The surface covered by this nanobody lay on a SnoaL-like domain-containing protein from Nitrososphaerota. It was a largely helical patch, rich in phenylalanine and bordered by polar and charged residues.

Target sequence: MNQNIELVKKFYSLFGKQDRAFLELCDDNIEWTVMKNMPNGGTHTGKKAVFDGYFPKLFAKFAEFHVITDEFITADNRVIVFGTYKITSKSKKKFDAPFVHIYTIQDSKIAKFRQYSDTKEIQNAID

Starting nanobody: QVQLVESGGGSVQAGGSLRLSCAASGQTSLVAMYGWFRQAPGKEREGVAALNVLLGRTYYADSVKGRFTVSLDNAKNTVYLQMNSLKPEDTALYYCAAVNRFPPGVLPPSSYAYWGQGTQVTVSA

No experimental measurements were used; all structures and binding effects were computational predictions. Numbering runs sequentially along each chain, without an antibody scheme. Each mutant was made from, and compared with, the incumbent, meaning the best design so far. Substituted residues always belong to the binder, and their contact partners to the target.

## Mutant 1: positions 54, 55 and 56

CDR2 received phenylalanine in place of Leu54, proline in place of Leu55 and serine in place of Gly56. Leu54 had rested against the target's Phe15, Gln18, Phe22, Phe55 and Phe59, Leu55 against Gln18 and Phe59, and Gly56 had grazed Pro56. Predicted binding was weaker than the incumbent's. No reliable pose emerged, and no single substitution could be blamed.

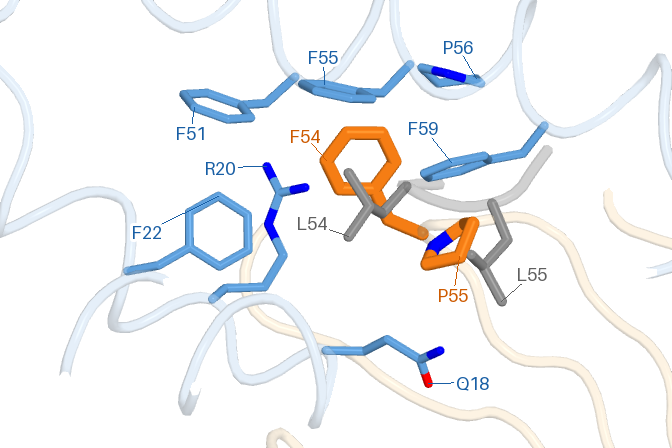
Phenylalanine and proline at binder positions 54 and 55 near target Gln18, Phe55 and Phe59, with old side chains gray, new ones orange and target residues blue. These views use one predicted model apiece and draw its polar contacts as dashes; a bond that most other predictions lack is treated as absent in the text.

## Mutant 2: position 56

Isoleucine went in place of Gly56, which lay just within reach of the target's Pro56. Predicted affinity decreased. The complex could not be modelled with confidence; a bulky, branched side chain may have been too large here.

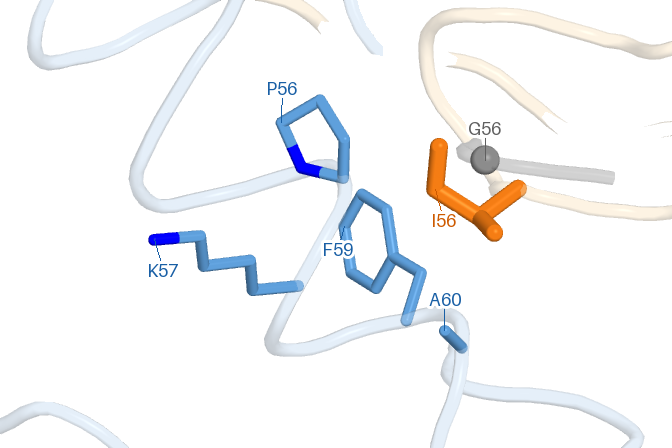
Isoleucine in place of Gly56, near target Pro56, Phe59 and Ala60.

## Mutant 3: positions 31, 54 and 100

This mutant carried alanine in place of Val31 (CDR1), methionine in place of Leu54 and arginine in place of Asn100 (CDR3). Val31 and Asn100 had only brushed the target's Arg20, while Leu54 sat among its phenylalanines. The changes probably left the nanobody binding less tightly. With no dependable pose, the cause remained unresolved.

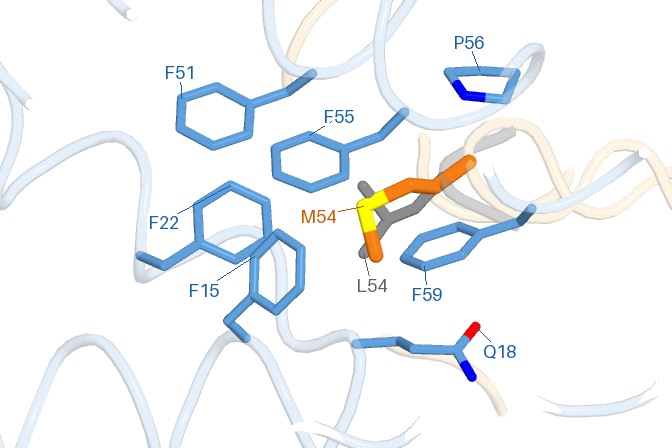
Methionine in place of Leu54, near target Phe15, Phe22, Phe55 and Phe59.

## Mutant 4: position 55

Arginine was tried in place of Leu55, which leaned on the target's Gln18 and Phe59. Against the incumbent, still the starting design, this was probably the weaker binder. Its placement was too uncertain for contacts to explain why.

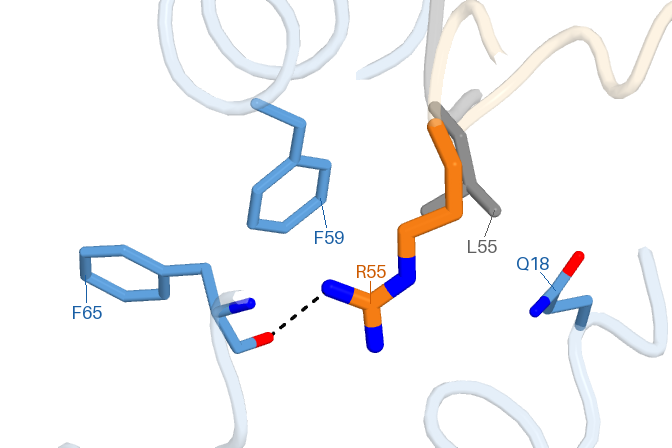
Arginine in place of Leu55, near target Gln18, Phe59 and Phe65.

## Mutant 5: position 102

CDR3 took lysine in place of Phe102, which had made only glancing contact with the target's Lys17 and Gln18. Modelled binding moved upward, and the mutant became the incumbent. Lys102 packed against Gln18, and their backbones formed a hydrogen bond. A flexible, polar side chain may have let the loop settle closer to this polar edge.

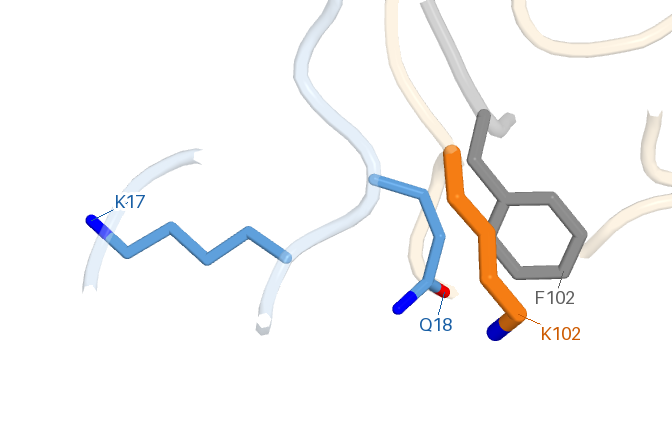
Lysine in place of Phe102, beside target Lys17 and Gln18.

## Mutant 6: position 54

Isoleucine was put in place of Leu54, then touching the target's Phe15, Gln18, Phe22 and Phe55. Computed binding was far weaker than the incumbent's, with no trustworthy pose. Isoleucine is as hydrophobic as leucine but branches closer to the backbone, so shape apparently mattered.

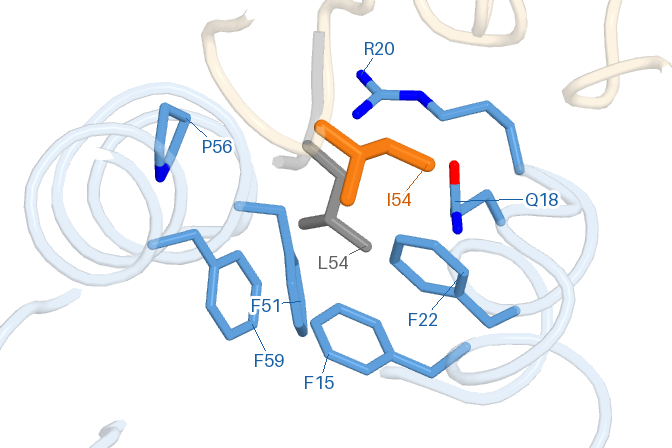
Isoleucine in place of Leu54, near target Phe15, Gln18 and Phe22.

## Mutant 7: position 55

Aspartate went in place of Leu55, the neighbor of target Gln18 and Phe59. Predicted affinity fell sharply, and the docking was uncertain. A short, charged side chain was presumably a poor cover for the ring of Phe59.

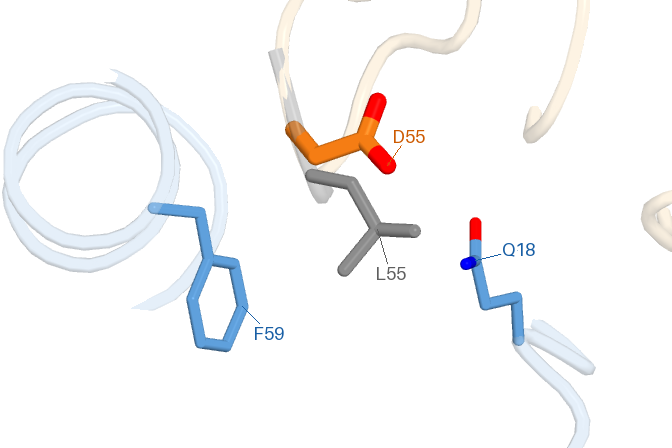
Aspartate in place of Leu55, near target Gln18 and Phe59.

## Mutant 8: position 56

Alanine was introduced in place of Gly56, which now skimmed the target's Pro56 and Ala60. This probably left the nanobody binding much more tightly, and it was carried forward alongside Lys102. Ala56 packed against both target residues. Its methyl group seemed to fill a gap too small for isoleucine, and may also have steadied the loop.

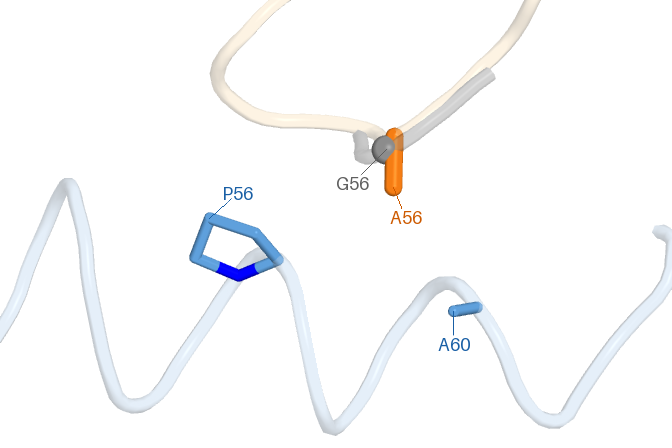
Alanine in place of Gly56, beside target Pro56 and Ala60.

## Mutant 9: position 55

Arginine in place of Leu55, still resting on the target's Gln18 and Phe59, was tested in this new background. The mutant was probably a weaker binder than the incumbent. Arg55 lay against Phe59 and hydrogen-bonded to the backbone of target Phe65. However, Gln18 lost its packing with binder positions 54 and 55, and the binder's Ala56 no longer packed on Ala60. These losses may have outweighed the new bond.

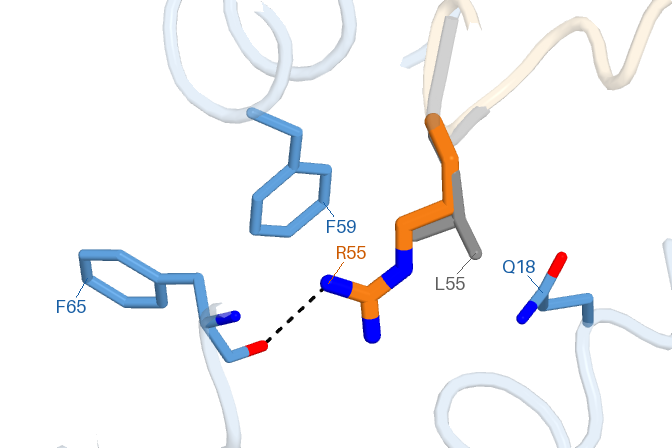
Arginine in place of Leu55, with target Gln18, Phe59 and Phe65.

## Mutant 10: positions 53, 55 and 56

CDR2 received threonine in place of Val53, isoleucine in place of Leu55 and isoleucine in place of Ala56. Val53 had lightly touched the target's Arg20, Asp52 and Pro56; Leu55 had covered Gln18 and Phe59, and Ala56 had met Pro56 and Ala60. Modelled binding moved steeply downward, without a credible pose. Crowding at position 56 would agree with mutant 2, though the other substitutions could have contributed.

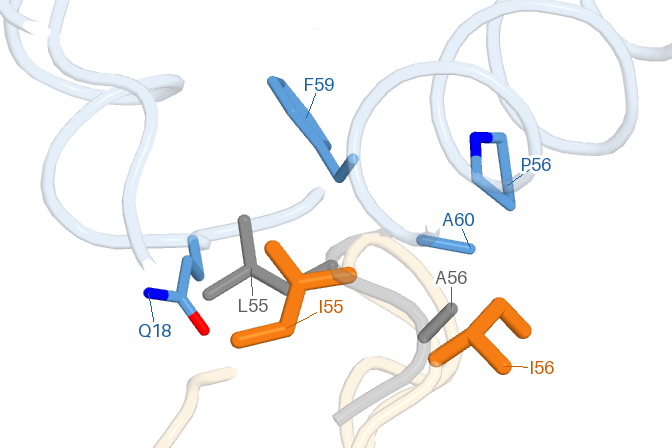
Isoleucines in place of Leu55 and Ala56, near target Gln18, Pro56, Phe59 and Ala60.

## Mutant 11: position 32

CDR1 took leucine in place of Ala32, which sat against the target's Arg20. Predicted binding was much weaker than the incumbent's. Leu32 reached Gln18 as well as Arg20, and the binder's Leu30 gained contact with Leu23. Elsewhere, Leu54 lost its packing on target Phe55, Ala56 its packing on Ala60, and framework Asn74 its hydrogen bond to the Asp52 backbone. The larger side chain probably pushed the nanobody out of its seat.

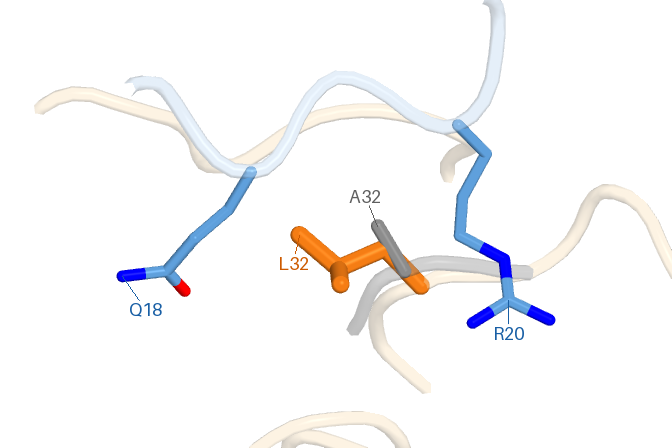
Leucine in place of Ala32, beside target Gln18 and Arg20.

## Mutant 12: positions 52, 55 and 101

This mutant combined serine in place of Asn52 (CDR2), arginine in place of Leu55 and lysine in place of Arg101 (CDR3). Asn52 had scarcely reached the target's Gln18, and Leu55 lay on Gln18 and Phe59. Arg101, originally salt-bridged to Asp19, by now simply packed against it. Predicted affinity increased, and all three substitutions entered the incumbent.

Ser52 hydrogen-bonded to Gln18, and Lys101 stayed against Asp19. Arg55 bonded to the Phe65 backbone while packing on both Phe59 and Gln18, although Leu54 again lost Gln18 and Ala56 lost Ala60. Since arginine alone had fared worse, its companions evidently mattered, perhaps through serine holding Gln18, but neither was tested separately.

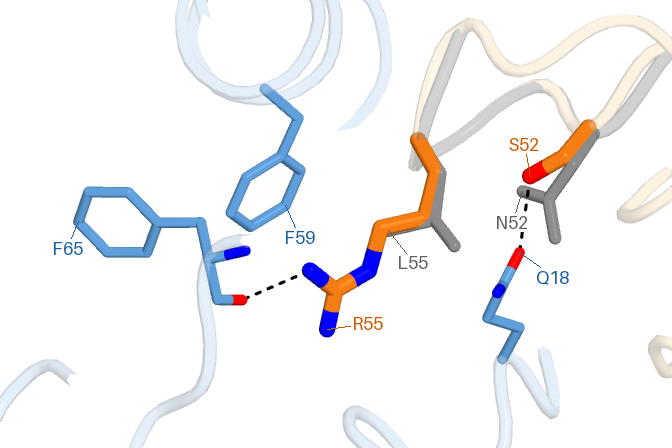
Arginine in place of Leu55 and serine in place of Asn52, with target Gln18, Phe59 and Phe65.

## Mutant 13: positions 54, 55 and 57

CDR2 took methionine in place of Leu54, serine in place of Arg55 and methionine in place of Arg57. Leu54 had contacted the target's Phe15, Phe55 and Phe59; Arg55 had engaged Gln18, Phe59 and the Phe65 backbone; Arg57 had grazed Glu64. The changes probably left the nanobody binding far less tightly. Met54 kept Phe15 but traded Phe55 and Phe59 for Gln18 and Phe22. Ser55 only brushed Gln18, Phe59 and Ala60, and Met57 only Ala63. Uncovering Phe59 and losing the Phe65 bond were plausible joint causes.

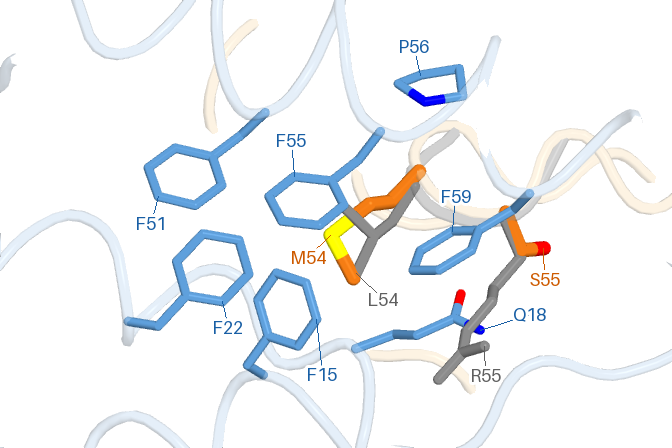
Methionine in place of Leu54 and serine in place of Arg55, near target Phe15, Gln18, Phe22 and Phe59.

## Mutant 14: position 29

Threonine went in place of Ser29 in CDR1, whose backbone hydrogen-bonded to the target's Arg20. The mutant was probably about as good a binder as the incumbent, which was retained. Thr29 kept the bond and added packing on Lys48. The binder's Val31 gained a backbone hydrogen bond to Arg20 while Ala32 lost its packing there, so gains and losses may have cancelled.

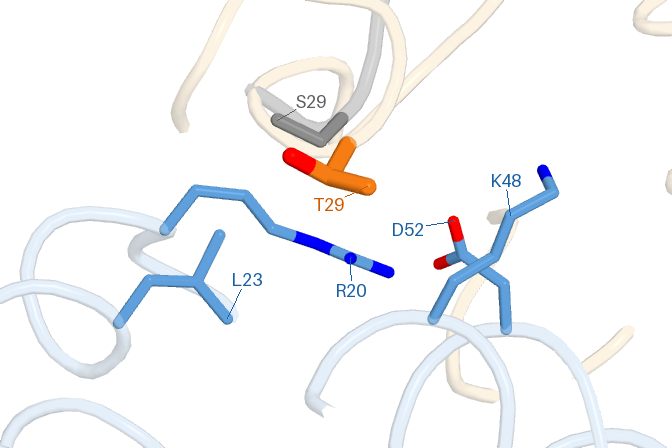
Threonine in place of Ser29, near target Arg20 and Lys48.

## Mutant 15: position 32

Leucine in place of Ala32, still against the target's Arg20, was tried on the current incumbent. Modelled binding dropped steeply. This time no pose could be trusted, but the result again suggested little room beside Arg20.

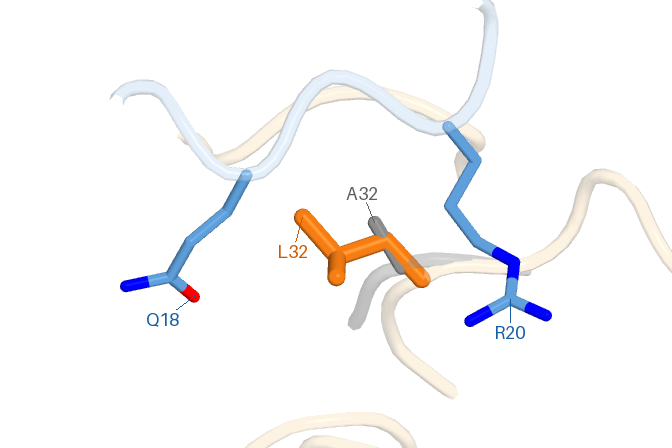
Leucine in place of Ala32, near target Gln18 and Arg20.

## Mutant 16: position 54

Glutamate was put in place of Leu54, which nestled against the target's Phe15, Phe55 and Phe59. Computed binding was far weaker than the incumbent's, and no convincing pose was found. Burying a carboxylate among aromatic rings would probably cost it water without supplying a charged partner.

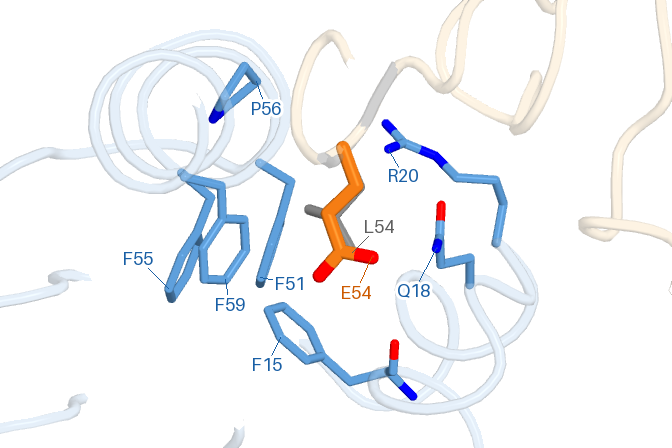
Glutamate in place of Leu54, laid onto the incumbent's pose near target Phe15, Phe55 and Phe59.

## What the predictions favored

The best design overall was mutant 12, carrying Ser52, Arg55, Ala56, Lys101 and Lys102. Its interface was modelled with confidence, and it was predicted to bind far better than the starting nanobody.

Final nanobody: QVQLVESGGGSVQAGGSLRLSCAASGQTSLVAMYGWFRQAPGKEREGVAALSVLRARTYYADSVKGRFTVSLDNAKNTVYLQMNSLKPEDTALYYCAAVNKKPPGVLPPSSYAYWGQGTQVTVSA

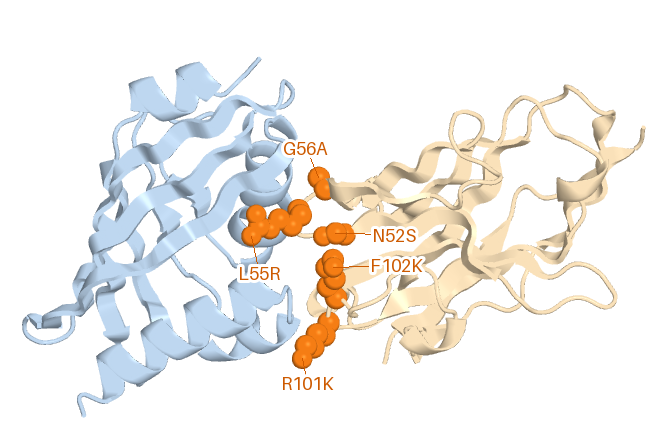
The whole final complex, with the target pale blue, the binder pale orange and side chains that differ from the start as orange spheres.

The predictions favored leucine at binder position 54, against the target's Phe15, Phe55 and Phe59; every mutant that replaced it fared worse. They favored alanine at 56, facing Pro56, and at 32, facing Arg20. Position 55 appeared to need enough length to cover Phe59: leucine served, and arginine was preferred only together with Ser52 and Lys101.

Around this core, the predictions favored polar contacts: binder Ser52 and Lys102 with Gln18, Lys101 with Asp19, the backbones of Ser29 and Asn100 with Arg20, and the unvaried framework Asn74 with Lys48 and Asp52. Position 29 accepted serine or threonine. They disfavored bulk at 32 or 56, isoleucine at 54, and acidic side chains at 54 or 55, beside the target's aromatic rings.